Student: The target is a glutaredoxin domain-containing protein from Bacteria candidate phyla: MEHKITIYSTSTCPSCKMLKAYLQEKGFGYENKDVGEDAKAREEMIAKNGGLLSTPTVEIDGKIIVGFDKEKVDVLLGVK

The starting antibody Fv, numbered sequentially along each chain, is: VH: EVQLVESGGGLVQPGGSLRLSCAASGFTESSYYYHWVRQAPGKGLEWVASIDPYTGATSYADSVKGRFTISADTSKNTAYLQMNSLRAEDTAVYYCARDGFFPGILAIILEYWGQGTLVTVSS VL: DIQMTQSPSSLSASVGDRVTITCRASQSIRSNLAWYQQKPGKAPKLLIYSASTLYSGVPSRFSGSRSGTDFTLTISSLQPEDFATYYCQQARSIFTTFGQGTKVEIK

This is the structural model for those sequences.
Amino acid sequence: MEHKITIYSTSTCPSCKMLKAYLQEKGFGYENKDVGEDAKAREEMIAKNGGLLSTPTVEIDGKIIVGFDKEKVDVLLGVK
Amino acid sequence: EVQLVESGGGLVQPGGSLRLSCAASGFTESSYYYHWVRQAPGKGLEWVASIDPYTGATSYADSVKGRFTISADTSKNTAYLQMNSLRAEDTAVYYCARDGFFPGILAIILEYWGQGTLVTVSS
Amino acid sequence: DIQMTQSPSSLSASVGDRVTITCRASQSIRSNLAWYQQKPGKAPKLLIYSASTLYSGVPSRFSGSRSGTDFTLTISSLQPEDFATYYCQQARSIFTTFGQGTKVEIK
Repeated sequence: MEHKITIYSTSTCPSCKMLKAYLQEKGFGYENKDVGEDAKAREEMIAKNGGLLSTPTVEIDGKIIVGFDKEKVDVLLGVK
Repeated sequence: EVQLVESGGGLVQPGGSLRLSCAASGFTESSYYYHWVRQAPGKGLEWVASIDPYTGATSYADSVKGRFTISADTSKNTAYLQMNSLRAEDTAVYYCARDGFFPGILAIILEYWGQGTLVTVSS
Repeated sequence: DIQMTQSPSSLSASVGDRVTITCRASQSIRSNLAWYQQKPGKAPKLLIYSASTLYSGVPSRFSGSRSGTDFTLTISSLQPEDFATYYCQQARSIFTTFGQGTKVEIK
């Protein structure tokens, strides 16, 4: 099943790297938005996650997950 | 040299209005926000409002929401705080602050502060 | 809403003493905590960011640490210029908040 996945991240975020690696291992595509360098992406992330300057923030099919929460990611992607 | 200079403080009656200015110099576009932080006499620091000057996004503390408006003019490197319906509890020194640029860190770290401007709300 | 509970509200100490100030966050802020020093009539100055990173020019007698949602500022050997009020600040949310402050006074 195709999913729309957007990852809000910074280049130095270890959990962001882990999330990206996990999605790549499972064969899911995603759009990355760098919130450290892109002010519009940063404000987009903050608007969606309730004001947190927190990466990763991931949107899967319109649902927001703050942090790399593998259980929630698996549920939304139908892995479990 | 990085500088923030507040102005516009003064004595005002309850229910009155006042506009504060924060003139910034020496900053790059990588700075994220202007902030207003206030300190009532003998009390602690209280965040009031923030603005991203390039996107226009604003945030307010509950204590001032609906009464205060933060704005910015990037062509003048200046932020403003419009304070309406002032109350005695708004009496404070108002500091302008800006977050610093810390590579790889996404956080509100208040590296730069002005010297403050006093607002007194009294009959 | 992320609340910061700072303690103690004040303390008395002598030059040379080890001083410890604590803050507790009401929820996880990871290491997104800053410490500020403020002297009377002056703006606050940044001391520590990211819970434990000393800001440029801050003396090495200052240190910060984190255990879960508990954060500590330590002054290893108090100097005369260290008598001031100290504030913690959560830097995690755009709705940033400060602790109530700790006044460090000469004994």

Every structure and binding outcome here comes from computation, not experiment. What does VL Ser93 to Arg do?

Tutor: Predicted affinity falls sharply. The serine hydrogen-bonds to the backbone of target Gly51, while the arginine variant has no reliable pose. A long side chain may not fit against this target loop. The starting design remains the parent, our best so far.

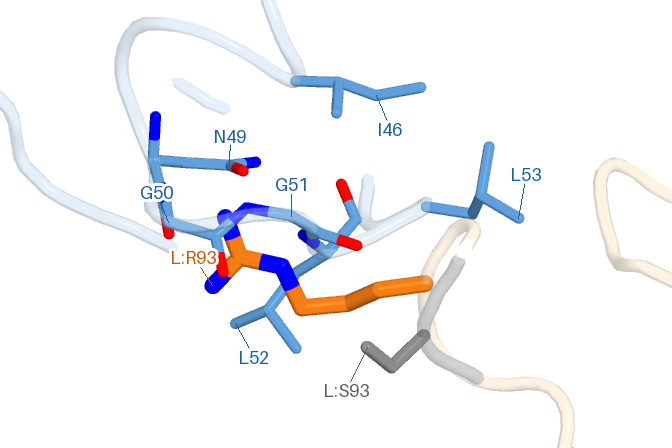
VL Ser93 to Arg is overlaid on the parent's pose near target Gly51 and Leu52, with the old side chain gray, the new orange and the target blue. Throughout, dashed lines are the polar contacts of just the one model drawn; only those that persist from model to model count as bonds in the text.

Student: And VH Tyr54 to Glu?

Tutor: Predicted affinity rises, and this variant becomes the parent. Tyrosine has no stable contact, whereas glutamate rests against target Ala39. VH Tyr33 loses its hydrogen bond and packing with target Glu43, but VH Asp52 also no longer sits close to that negative charge. The new packing and reduced repulsion may both help.

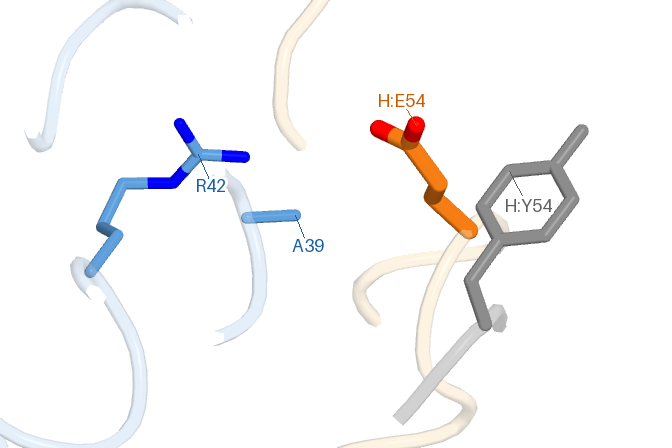
VH Tyr54 to Glu is shown with target Ala39 and Arg42.

Student: What about VL Arg92 to Lys?

Tutor: Predicted affinity falls, so arginine stays. Both residues make a backbone hydrogen bond with target Leu53, but lysine lacks the bond to target Ser54, which may need arginine's longer reach. VL Phe95 also leaves target Gly51 and VH Asp52 nears target Glu43 again, although VH Leu106 gains some packing.

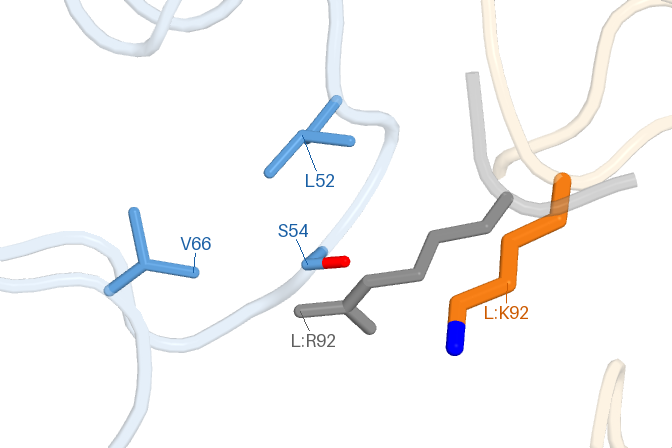
VL Arg92 to Lys appears beside target Leu52, Ser54 and Val66.

Student: How does VL Ser93 to Gln fare?

Tutor: There is a large fall in predicted affinity. No dependable pose emerges, so what replaces serine's bond to target Gly51 is unknown. Glutamine is neutral, which suggests that size matters here, beyond arginine's charge.

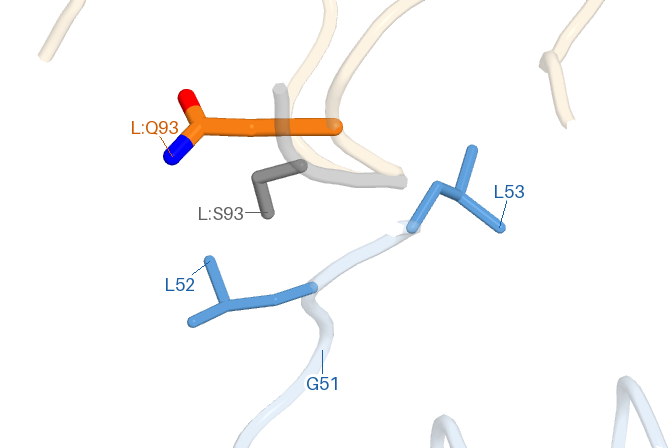
VL Ser93 to Gln is drawn with target Gly51, Leu52 and Leu53.

Student: And VL Phe95 to Lys?

Tutor: Predicted affinity is essentially unchanged, and the parent stands. The ring lies against target Gly51, while lysine finds no lasting partner. New contacts may compensate: VH Thr55 meets target Lys40, the VH Gly104 backbone bonds to target Thr12, and VL Arg92 touches target Leu52.

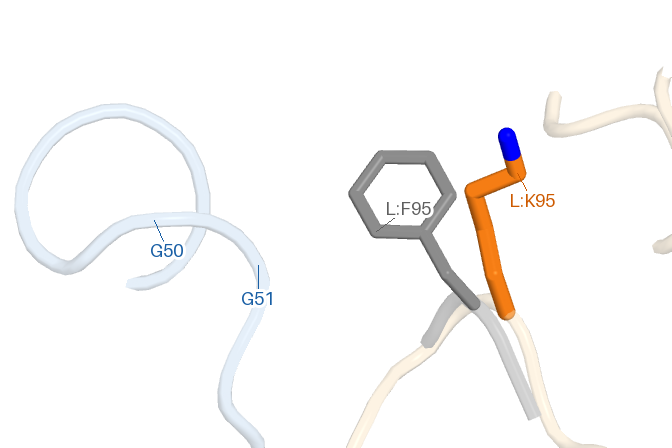
VL Phe95 to Lys is shown near target Gly50 and Gly51.

Student: What about VL Phe95 to Ser?

Tutor: Here predicted affinity falls steeply, and the variant cannot be placed with confidence. Losing the ring's contact with target Gly51 cannot be the whole reason, since lysine loses it too. Perhaps the position needs some bulk to support its own loop.

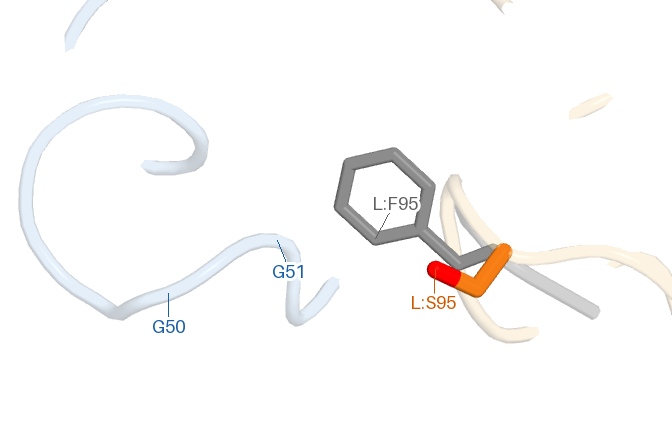
VL Phe95 to Ser is shown near target Gly50 and Gly51.

Student: What happens with VH Tyr33 to Asp?

Tutor: Predicted affinity falls a long way. In this parent the tyrosine only grazes target Arg42, Ile46 and Leu53, and the variant has no trustworthy pose, so contacts explain little. The ring may shape the binding surface, or another acid may be unwelcome near target Glu43.

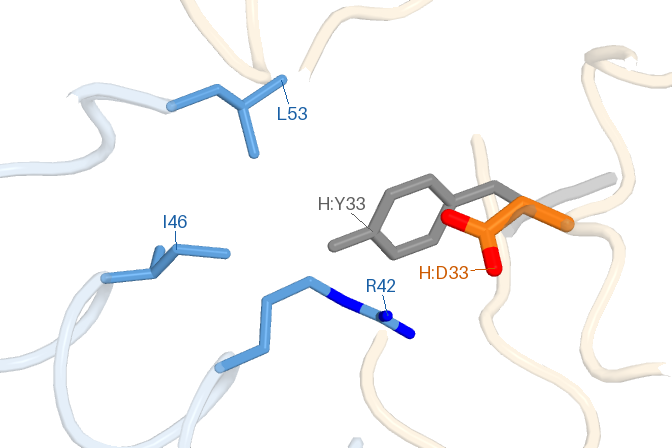
VH Tyr33 to Asp appears with target Arg42, Ile46 and Leu53.

Student: And VH Asp52 to Ser?

Tutor: Predicted affinity rises, so Ser52 joins Glu54 in the parent. Aspartate's salt bridge to target Arg42 disappears, and serine merely brushes target Glu43. However, VH Tyr33 regains its hydrogen bond and packing with that glutamate, and VH Thr55 settles against it too. Removing a negative charge plausibly lets these neighbours close in, outweighing the salt bridge.

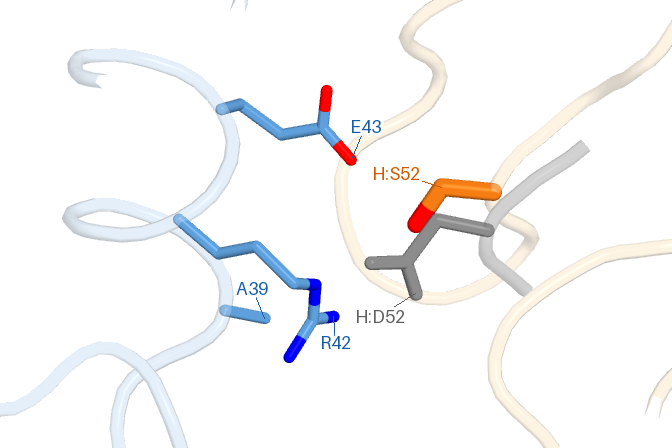
VH Asp52 to Ser is drawn with target Ala39, Arg42 and Glu43.

Student: What does VH Ile108 to Leu do?

Tutor: Predicted affinity falls, and isoleucine is kept. Both isomers pack against target Leu53, so the contacts do not explain the difference. Branching nearer the backbone may give a better fit.

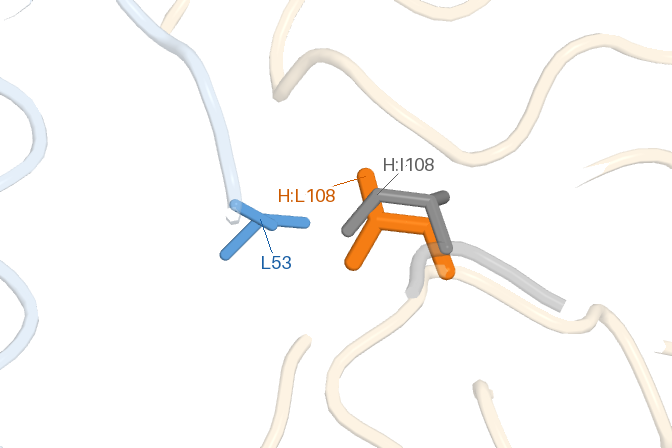
VH Ile108 to Leu is shown beside target Leu53.

Student: How about VH Tyr32 to Asn together with VH Glu54 to Pro?

Tutor: With this pair predicted affinity rises, and both enter the parent. Asparagine gives up tyrosine's packing against target Arg42, and proline touches target Ala39 more lightly than glutamate does. Reduced contact does not account for a gain. Proline might stiffen its loop usefully, but neither substitution can be credited alone.

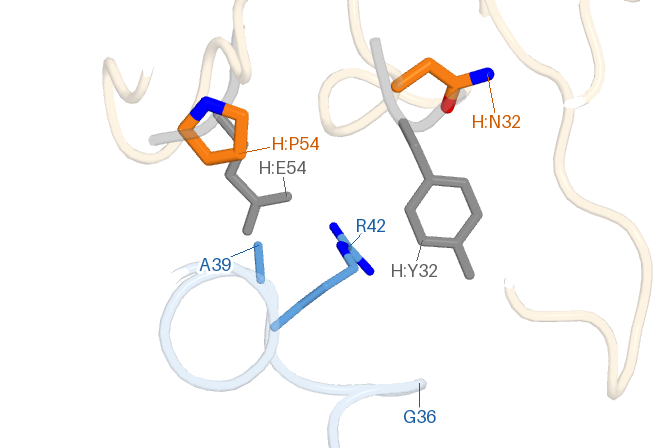
VH Tyr32 to Asn and Glu54 to Pro appear with target Gly36, Ala39 and Arg42.

Student: And VH Ala57 to Tyr?

Tutor: Predicted affinity falls heavily. Tyrosine keeps alanine's contact with target Glu43 and adds target Ile46, while VH Ser52 gains a hydrogen bond to the same glutamate. Yet VH Thr55 loses target Ala39, so the ring may be shifting the loop's seat on the helix. Alanine stays.

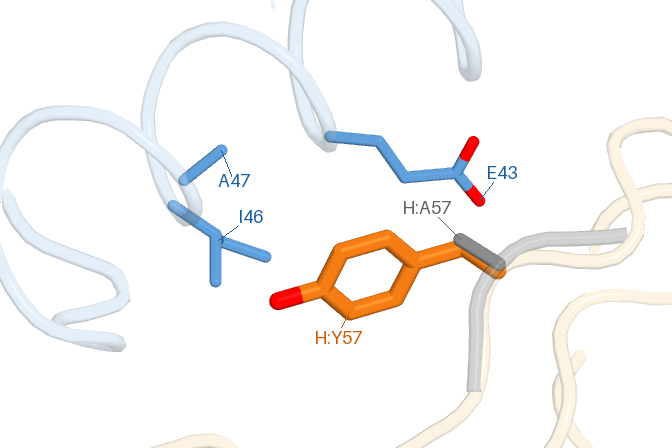
VH Ala57 to Tyr is drawn with target Glu43, Ile46 and Ala47.

Student: What about VH Leu106 to Arg with VH Ile108 to Val?

Tutor: Predicted affinity falls, and neither is kept. Leucine lies against target Val35 and Leu53, whereas arginine holds no steady contact. Valine still reaches target Leu53, and VH Tyr33 loses its packing with target Glu43. A charge probably suits this hydrophobic patch poorly, though the smaller valine may share the blame.

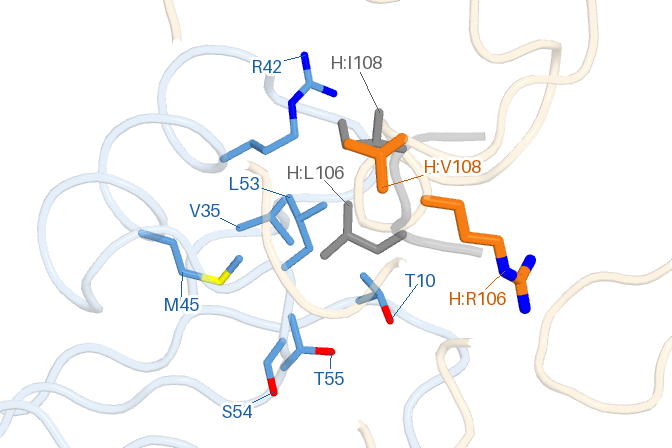
VH Leu106 to Arg and Ile108 to Val are shown with target residues including Val35 and Leu53.

Student: How does VH Thr55 to Ile fare?

Tutor: It brings a steep fall in predicted affinity. Threonine spans target Ala39, Lys40 and Glu43, and isoleucine keeps only the last two. Target Glu43 gains hydrogen bonds to VH Ser52 and the VH Asn32 backbone, but loses its bond to VH Tyr33 and its contact with VH Ala57. Even VL Arg92 loses target Ser54, suggesting that the larger, nonpolar residue shifts the whole fit.

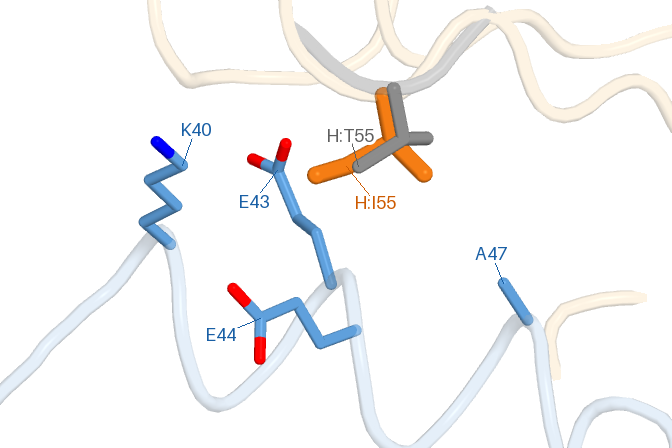
VH Thr55 to Ile appears near target Lys40, Glu43, Glu44 and Ala47, with the parent overlaid on the variant's pose.

Student: And VL Ile94 to Leu?

Tutor: Predicted affinity falls greatly. Isoleucine contacts target Ile46 and Gly51 and makes a backbone-to-backbone hydrogen bond with the latter. Leucine retains only the Ile46 contact, and VL Phe95 also loses that glycine. Among other shifts, VH Asp99 gains a salt bridge to target Arg42, but this apparently cannot replace the close pairing of the loops.

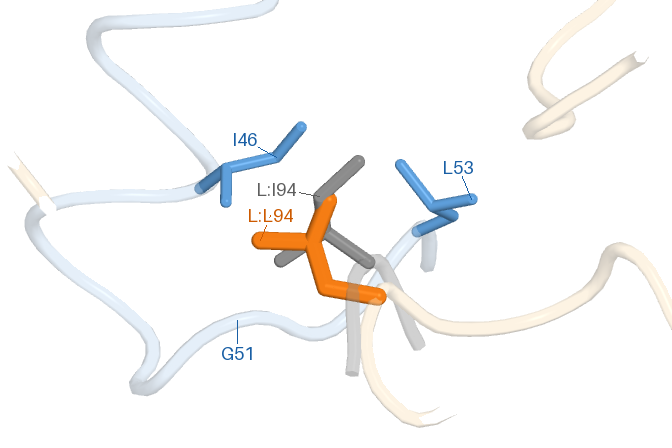
VL Ile94 to Leu is drawn with target Ile46, Gly51 and Leu53.

Student: What does VL Ser93 to Trp do?

Tutor: The fall in predicted affinity is large. Tryptophan lies against target Gly51 and Leu52 but lacks serine's hydrogen bond to the glycine backbone. VL Phe95 and VH Thr55 lose contacts too. Together with arginine and glutamine, this points to a need for a small hydrogen-bond donor.

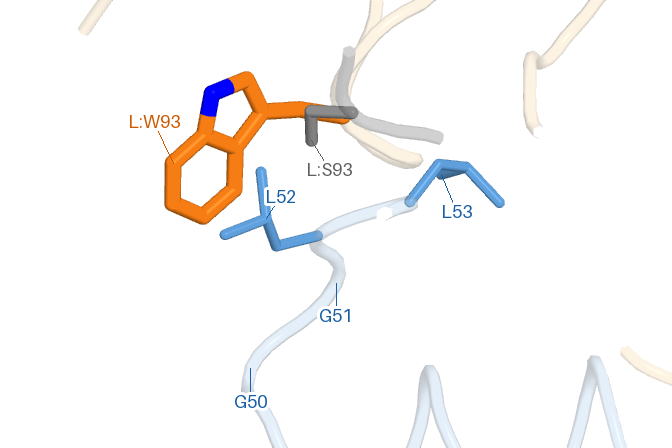
VL Ser93 to Trp is shown along target Gly50 through Leu53.

Student: And VH Pro54 to Tyr?

Tutor: Predicted affinity falls sharply. Proline lightly touches target Ala39, while tyrosine again has no stable partner. This single substitution shows that proline is favored over the original residue in this parent, perhaps through loop shape, since the contact is so slight.

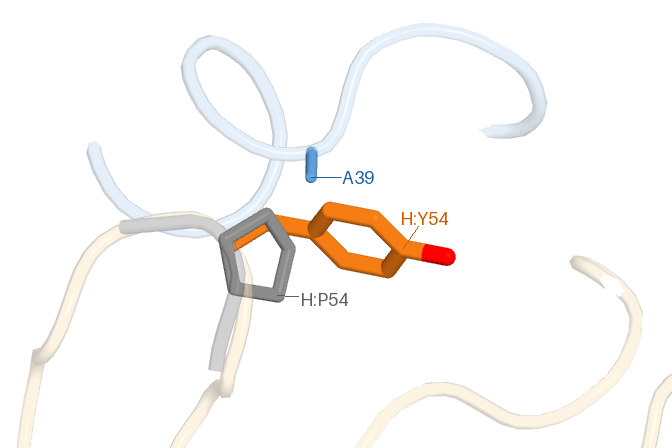
VH Pro54 to Tyr appears beside target Ala39.

Student: What about VH Leu106 to Phe?

Tutor: Predicted affinity falls, so leucine stays. The ring keeps target Val35 and Leu53 and also reaches target Arg42, Met45 and Thr55. Those contacts do not explain the loss, though a rigid ring may fit less comfortably.

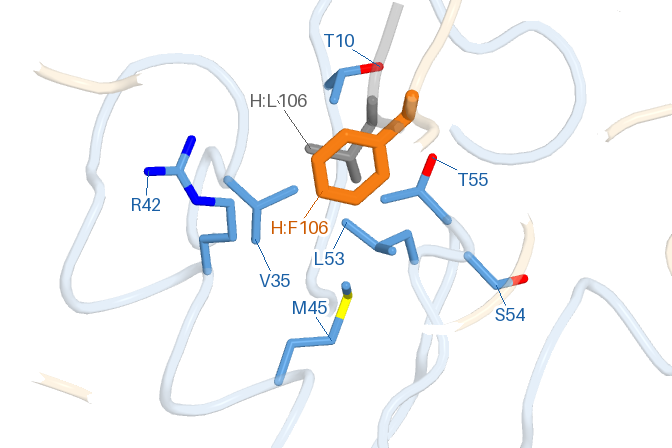
VH Leu106 to Phe is drawn with target residues including Val35, Met45 and Leu53.

Student: Which design is best overall?

Tutor: The parent carrying VH Tyr32 to Asn, Asp52 to Ser and Tyr54 to Pro, with predicted affinity far above the start and a confidently modelled interface. Its sequence is: VH: EVQLVESGGGLVQPGGSLRLSCAASGFTESSNYYHWVRQAPGKGLEWVASISPPTGATSYADSVKGRFTISADTSKNTAYLQMNSLRAEDTAVYYCARDGFFPGILAIILEYWGQGTLVTVSS VL: DIQMTQSPSSLSASVGDRVTITCRASQSIRSNLAWYQQKPGKAPKLLIYSASTLYSGVPSRFSGSRSGTDFTLTISSLQPEDFATYYCQQARSIFTTFGQGTKVEIK

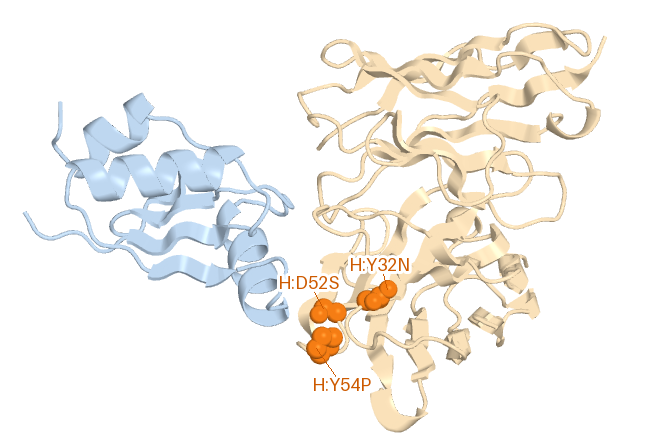
The final complex shows the target in pale blue and the binder in pale orange, with substituted side chains as orange spheres.

Student: So what does this target want from a binder?

Tutor: Around target Glu43, the predictions favor uncharged partners: VH Tyr33 for a hydrogen bond, and compact VH Ser52, Thr55 and Ala57 against the helix, with proline at VH 54. At the hydrophobic patch of target Val35 and Leu53, they favor aliphatic VH Leu106 and Ile108.

Along target Gly51 to Ser54, they favor hydrogen bonds from VL Arg92, a small VL Ser93 and the backbone of VL Ile94, with a sizeable residue at VL 95. VL Arg30 adds a bond to the backbone of target Thr55, and the VH Gly104 backbone adds one to target Thr12.

They disfavor aspartate at VH 33 or 52, tyrosine at VH 54, extra bulk at VH 55, VH 57 or VL 93, and even leucine in place of the isoleucines at VH 108 and VL 94. Preserving the fit appears to matter more than adding contacts.